Mutations in a minibinder against a phage gp6-like head-tail connector protein

The starting design was a 65-residue minibinder that lay with its first two helices against a phage gp6-like head-tail connector protein from Erysipelotrichaceae. All structures and changes in binding described here were computed, and none was measured.

Target sequence: MDKILEKVKVALRIKNSTAYDDEIETYIRACLYDLDRLNIVYEPDDPEDEIITCIICYVKSKFGSGNESYKESMKAAYRDLRMAIFLDKSHRW

Starting binder: SRNELIDKFAELVQASGLDSEGRDALLEVMAQHPKNATEEEEDQFLEIVKKAIEIIKALKAAAAQ

In silico complex, binder last:
Amino acid sequence: MDKILEKVKVALRIKNSTAYDDEIETYIRACLYDLDRLNIVYEPDDPEDEIITCIICYVKSKFGSGNESYKESMKAAYRDLRMAIFLDKSHRW
Amino acid sequence: SRNELIDKFAELVQASGLDSEGRDALLEVMAQHPKNATEEEEDQFLEIVKKAIEIIKALKAAAAQ
Repeated sequence: MDKILEKVKVALRIKNSTAYDDEIETYIRACLYDLDRLNIVYEPDDPEDEIITCIICYVKSKFGSGNESYKESMKAAYRDLRMAIFLDKSHRW
Repeated sequence: SRNELIDKFAELVQASGLDSEGRDALLEVMAQHPKNATEEEEDQFLEIVKKAIEIIKALKAAAAQ
């Protein structure tokens, strides 16, 4: 979780605050649960770059207020990346 | 096998021409498919996916009119 949280915070431009950590971790856990439901295999402590990118898109679709167009774009990106990862043999059992 | 099933699913999705939402709806159907299915059950599932693609296409075509 800690490595994932730090990478997501960098993408959100939040480096010197812990004020949003609990909220961000909740979104990360929701994303990982969704990937686990699809039996997507990844390194749990230090996920691959494509998994991290997928998590970042998911969190960006949820985090913060306003800009529904931006959030909808991030949701679409998440769906596309999730599909691509699901079809990728390197993420299968 | 499940890997072969996923590969065949991917071919159907790629050929479908569906948008992101349509492809994601098919992914949800695939996610609920049992891991331990026989080859016959996998073939039956792929026929269900083909039918779902045609239904989604028909609904989209109707909405475009």

The binder's I6, F9, A10, L27, M30 and A31 covered a hydrophobic patch formed by the target's L38, M83, F86 and L87. Around it, binder D7 formed salt bridges with target K89 and R92, binder D24 with target R82, and binder E28 with target R37 and R82. Binder S20 hydrogen-bonded to target D80. Each mutant was built on and compared with the reference, the best design up to that point.

Mutant 1. E21K+R23V changed binder helix 2, where E21 had no steady target contact and R23 grazed target M83. Introduced into this binder, the pair was a predicted setback for binding. K21 brushed target R79 and V23 still grazed M83, while binder S20 lost its hydrogen bond to target D80 and binder L27 its packing on target R82. A lysine near this arginine-rich surface may have been unfavorable.

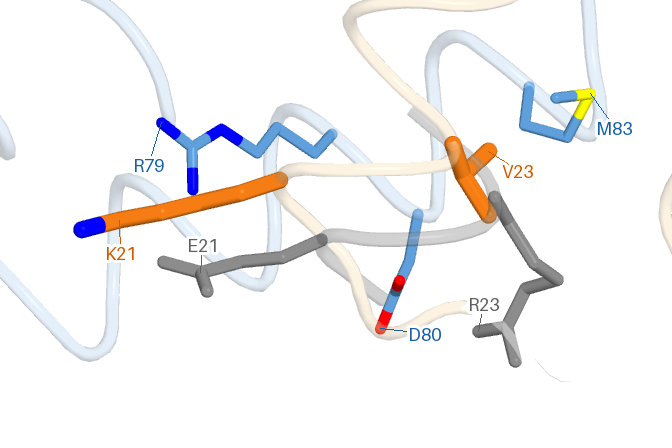
E21K+R23V with target R79, D80 and M83, showing old side chains in gray, new ones in orange and target residues in blue. Here and below, any dashes link polar atoms that lie close in one sampled model; a bond that most other predictions lack is treated as absent in the text.

Mutant 2. H33V+T38S altered binder loop residues that had no steady contact with the target. The pair made predicted binding stronger and became the reference. V33 lightly touched target N39, and S38 made no lasting contact. Binder R2 gained a hydrogen bond to the backbone of target L38, binder A31 left that leucine, and binder E28 no longer sat near the like-charged target D34. A small repositioning may explain the gain.

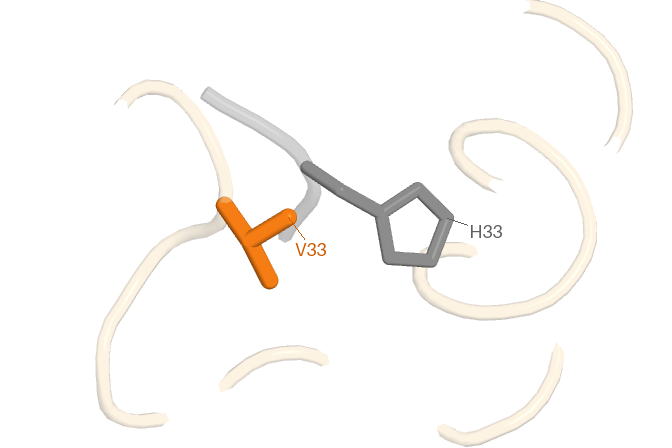
H33V, with no target residue close enough to be drawn.

Mutant 3. R2Q+E28L replaced binder R2, which bonded to the target's L38 backbone and packed on its N39, and binder E28, which paired with target R37. The computed call was that binding was down. Q2 moved to target W93 and L28 only skimmed R37. New contacts from binder N3 to target R92 and binder I6 to W93 apparently did not make up for the lost salt bridge and hydrogen bond.

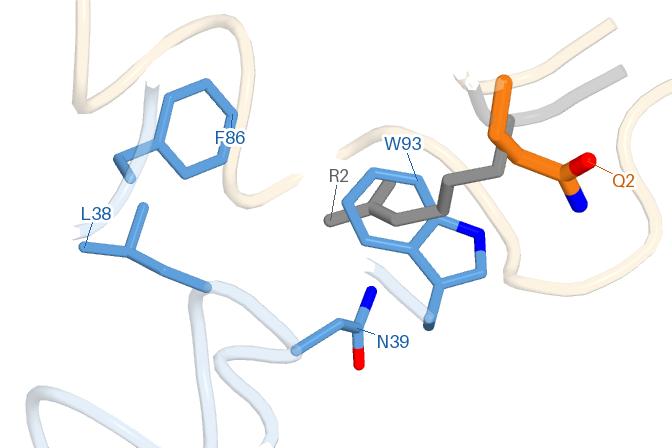
R2Q with target L38, N39, F86 and W93.

Mutant 4. I6Y+S20H changed binder I6, which packed on target F86, L87 and R92, and binder S20, the partner of target D80. For this mutant, binding was expected to be weaker than the reference's. Y6 kept F86 and R92 but lost L87, and H20 bonded to target R79 instead of D80. Binder R2 and K35 also lost contacts with target L38 and N39, respectively. The larger rings may have fitted less closely.

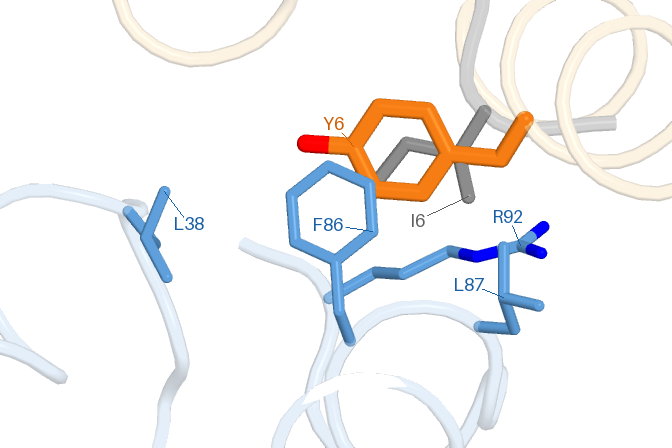
I6Y with target L38, F86, L87 and R92.

Mutant 5. L27R+A31I changed binder L27, which sat among target L38, R82, M83 and F86, and binder A31, which now rested on target R37. In this binder, the pair was a large predicted setback. No reliable bound arrangement emerged. Arginine at 27 would put a positive charge in a largely hydrophobic site beside R82, a plausible cause, though the bulkier I31 could have contributed.

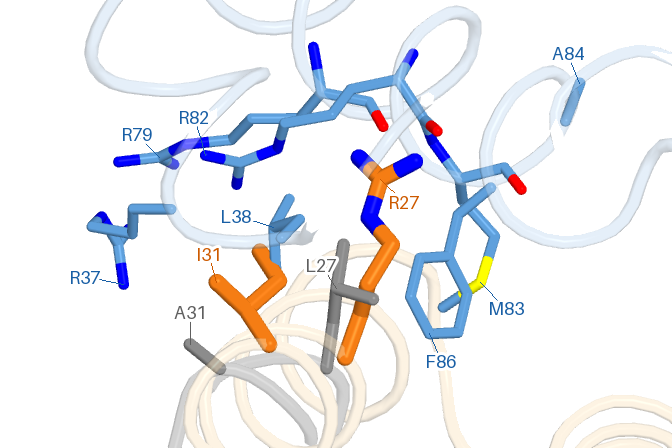
L27R+A31I laid onto the reference's pose, with target R37, L38, R79, R82, M83 and F86.

Mutant 6. F9M+D24Y replaced binder F9, which packed on target M83, F86 and L87, and binder D24, which then formed salt bridges with target R79 and R82. The mutations made modelled binding much weaker. The binder could not be placed with confidence. Losing an aromatic ring from the hydrophobic patch or an acid from between the arginines could each account for this.

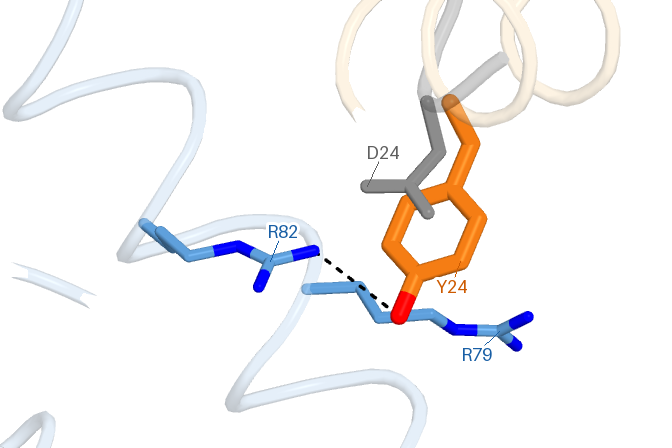
D24Y with target R79 and R82.

Mutant 7. S20T+L27Y altered the binder serine bonded to target D80 and the binder leucine lying against target L38, R82, M83 and F86. The prediction was that binding was sharply down, and the docking was uncertain. Threonine retains a hydroxyl, so the more suspect change was tyrosine, whose long, polar-tipped ring may not have fitted the leucine's space.

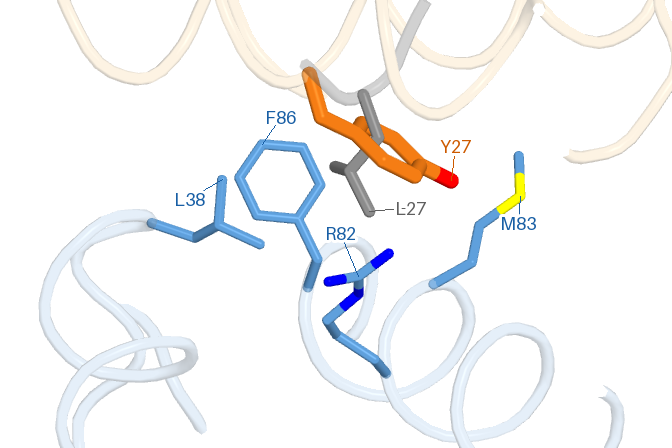
L27Y with target L38, R82, M83 and F86.

Mutant 8. N3F+M30R changed binder N3, which had a backbone hydrogen bond with target R92, and binder M30, which packed on target F86. Binding was expected to be far weaker than the reference's. The model gave no dependable complex. Arginine would bring charge to the hydrophobic patch and phenylalanine would add bulk beside R92, but their effects could not be separated.

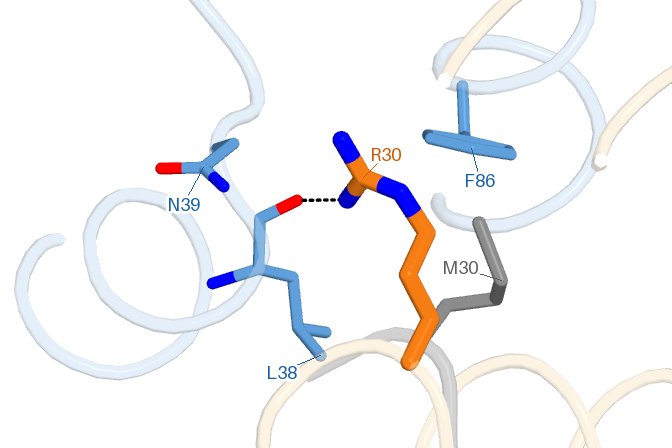
M30R with target L38, N39 and F86.

Mutant 9. E4K+A10L changed binder helix 1, where E4 had no steady target contact and A10 packed on target L87. Introduced together, they were a predicted improvement and were carried forward. K4 stayed clear of the target, while L10 offered L87 a larger hydrophobic surface. Binder L5 and I6 gained packing on target W93, and binder N3 a further hydrogen bond to target R92, although binder R2 lost its bond to target L38. Fuller packing probably helped, but A10L was not tested alone.

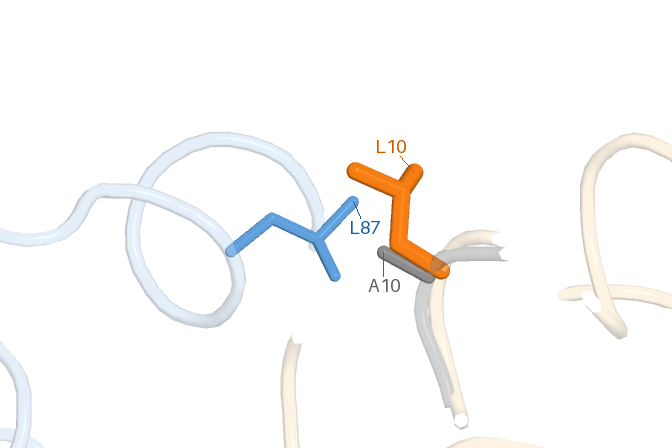
A10L with target L87.

Mutant 10. M30T+K35H replaced binder M30, on target F86, and binder K35, which now packed on target N39 and W93 and made a backbone hydrogen bond with W93. The pair made predicted binding much weaker. No trustworthy pose was found. Threonine is short and less suited to a helix, so it may have left F86 uncovered, while histidine may have lacked the lysine's flexible reach.

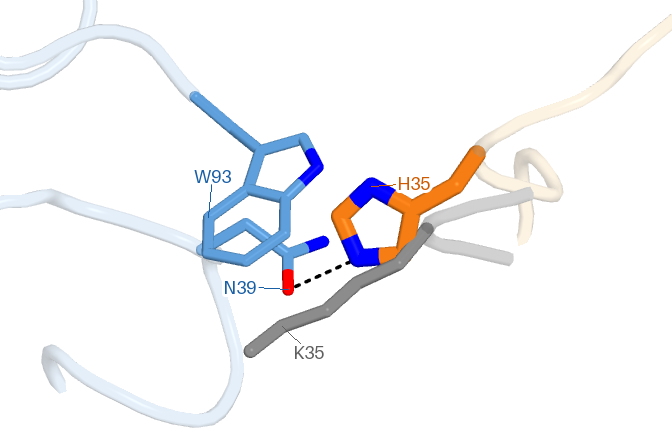
K35H with target N39 and W93.

Mutant 11. L27A+E28D shortened binder L27, which contacted target L38, R82, M83 and F86, and binder E28, which paired with target R37 and R82. The computed call was that binding was far down, with no convincing placement of the binder. Alanine would leave a cavity at the center of the interface, and aspartate, despite keeping the charge, might fall short of the arginines.

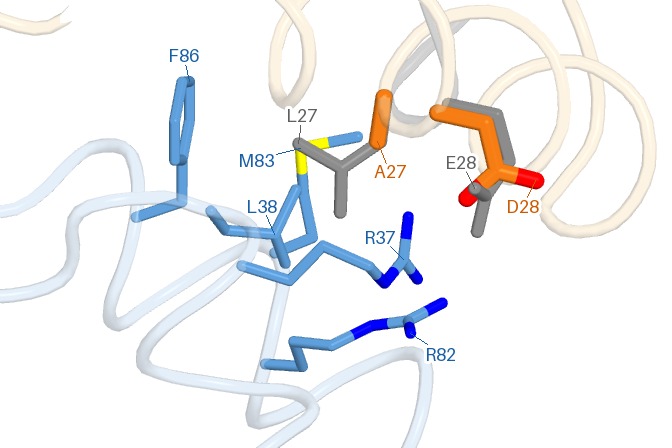
L27A+E28D laid onto the reference's pose, with target R37, L38, R82, M83 and F86.

Mutant 12. I48K+L59E put charges in binder helix 3, at positions without steady target contacts. Binding was expected to be stronger than the reference's, and the mutant took its place. Neither new residue engaged the target, though binder V33 gained packing on target W93. The contacts did little to explain the result, which may have arisen indirectly through the binder's fold.

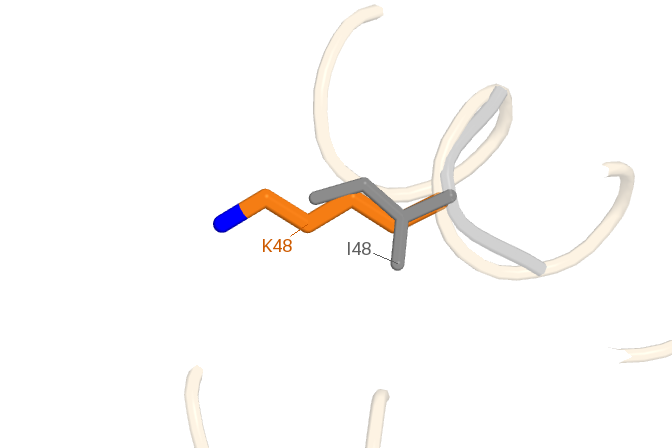
I48K, with no target residue near enough to be drawn.

Mutant 13. N3D+V33L changed binder N3, hydrogen-bonded to target R92, and binder V33, which packed on target W93 and had a backbone hydrogen bond with target N39. In this binder, the pair was a predicted setback. L33 kept the valine's contacts. D3 formed a salt bridge with R92, but binder D7 lost its own, and binder E28 again approached target D34. The new acid seemed to displace an existing partner of R92 while giving up the asparagine's hydrogen bonds.

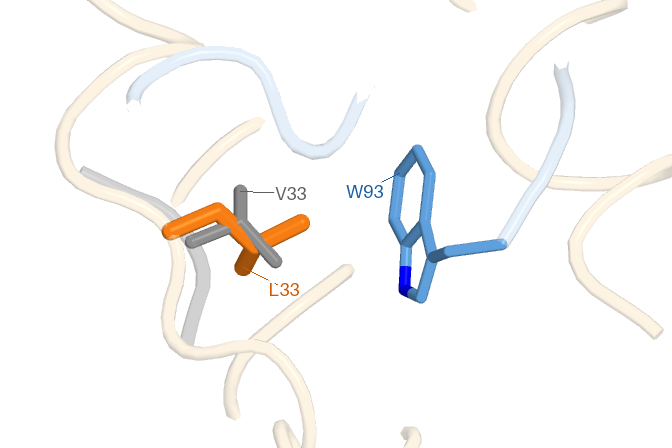
V33L with target W93.

Mutant 14. D7E+R23K made conservative changes to binder D7, paired with target R92, and binder R23, which grazed target M83. They made modelled binding much weaker. Both new residues kept those contacts, yet the backbone hydrogen bonds from binder N3 to target R92 and binder V33 to target N39 disappeared, as did binder L5's packing on target W93. The longer glutamate may have shifted R92 and its loop, though R23K could also have mattered.

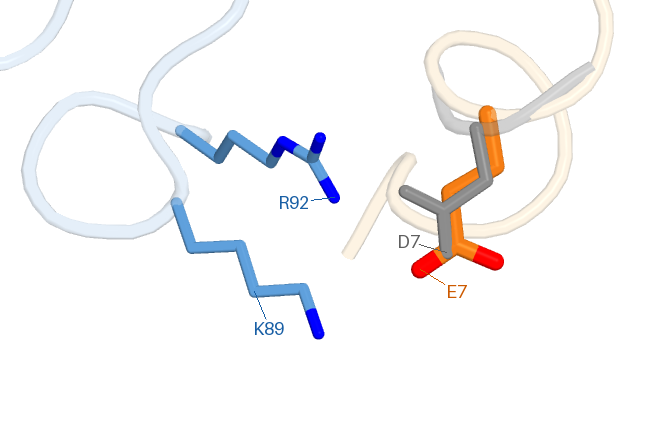
D7E with target K89 and R92.

Mutant 15. D7F+L27F put phenylalanine in place of binder D7, the partner of target R92, and binder L27, set among target L38, R82, M83 and F86. The predicted call was that binding was steeply down. The binder's position was left unresolved. F7 could not form the salt bridge, and F27, although hydrophobic, may have been too bulky for its site.

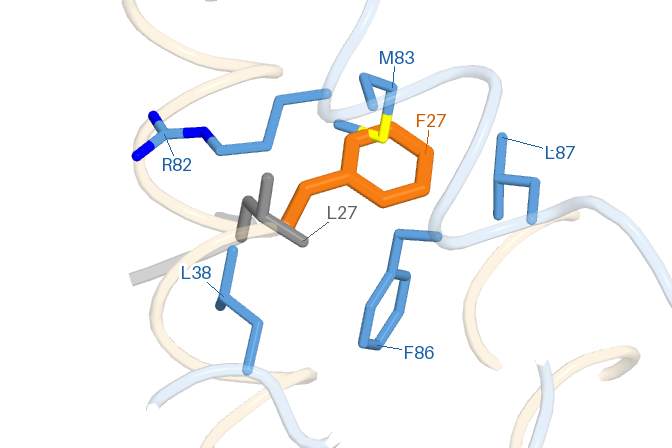
L27F laid onto the reference's pose, with target L38, R82, M83, F86 and L87.

Mutant 16. F9Y+L27F changed binder F9 and L27, which both packed on target M83 and F86, with F9 also reaching target L87 and L27 reaching target L38 and R82. Binding was expected to be far weaker than the reference's, and no credible complex was obtained. Tyrosine would bring a hydroxyl into the hydrophobic patch, and phenylalanine might crowd the site they shared.

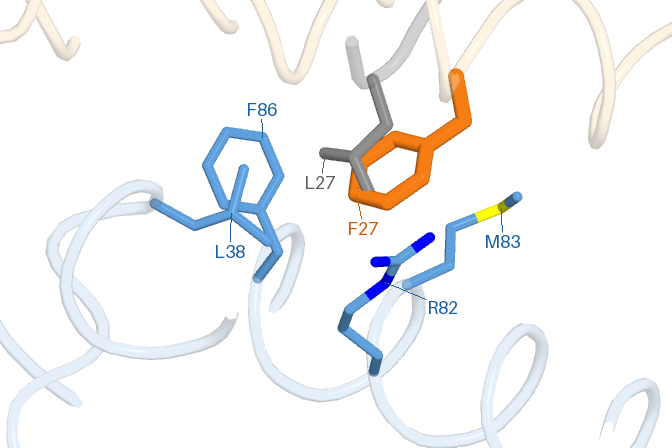
L27F with target L38, R82, M83 and F86.

The best design was mutant 12, carrying E4K+A10L+H33V+T38S+I48K+L59E. Its interface was modelled with confidence, and its predicted binding was far stronger than the starting design's.

Final binder: SRNKLIDKFLELVQASGLDSEGRDALLEVMAQVPKNASEEEEDQFLEKVKKAIEIIKAEKAAAAQ

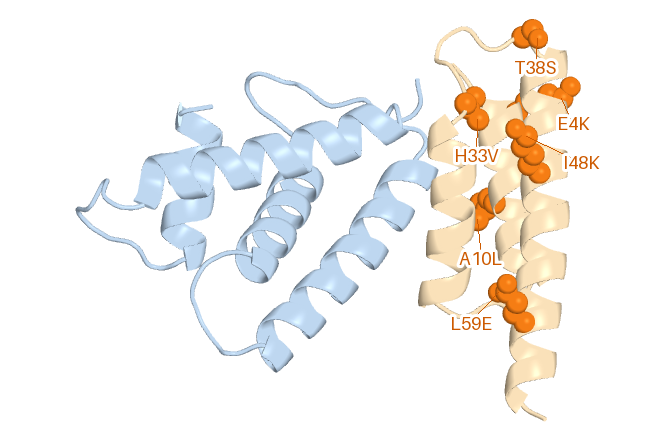
The final complex, with the target in pale blue, the binder in pale orange and side chains that differ from the start as orange spheres.

The predictions favored close-fitting hydrophobic side chains over the target's L38, M83, F86 and L87, supplied by binder I6, F9, L10, L27 and M30. Leucine at 27 had the strongest support, since every mutant with a smaller, aromatic or charged residue there fared far worse. So did those replacing F9 or M30. All mutations came in pairs, however, so these assignments remained inferences.

At the rim, the predictions favored acids facing the target's arginines: binder D7 for R92, D24 for R82 and E28 for R37 and R82. They also favored binder S20 for target D80 and a neutral N3 beside target R92. The best design surrounded target W93 with binder R2, L5, I6, V33 and K35. The changes to avoid appeared to be charge or aromatic bulk added over the hydrophobic patch, shortening of the side chains that covered it, and removal or resizing of the rim acids.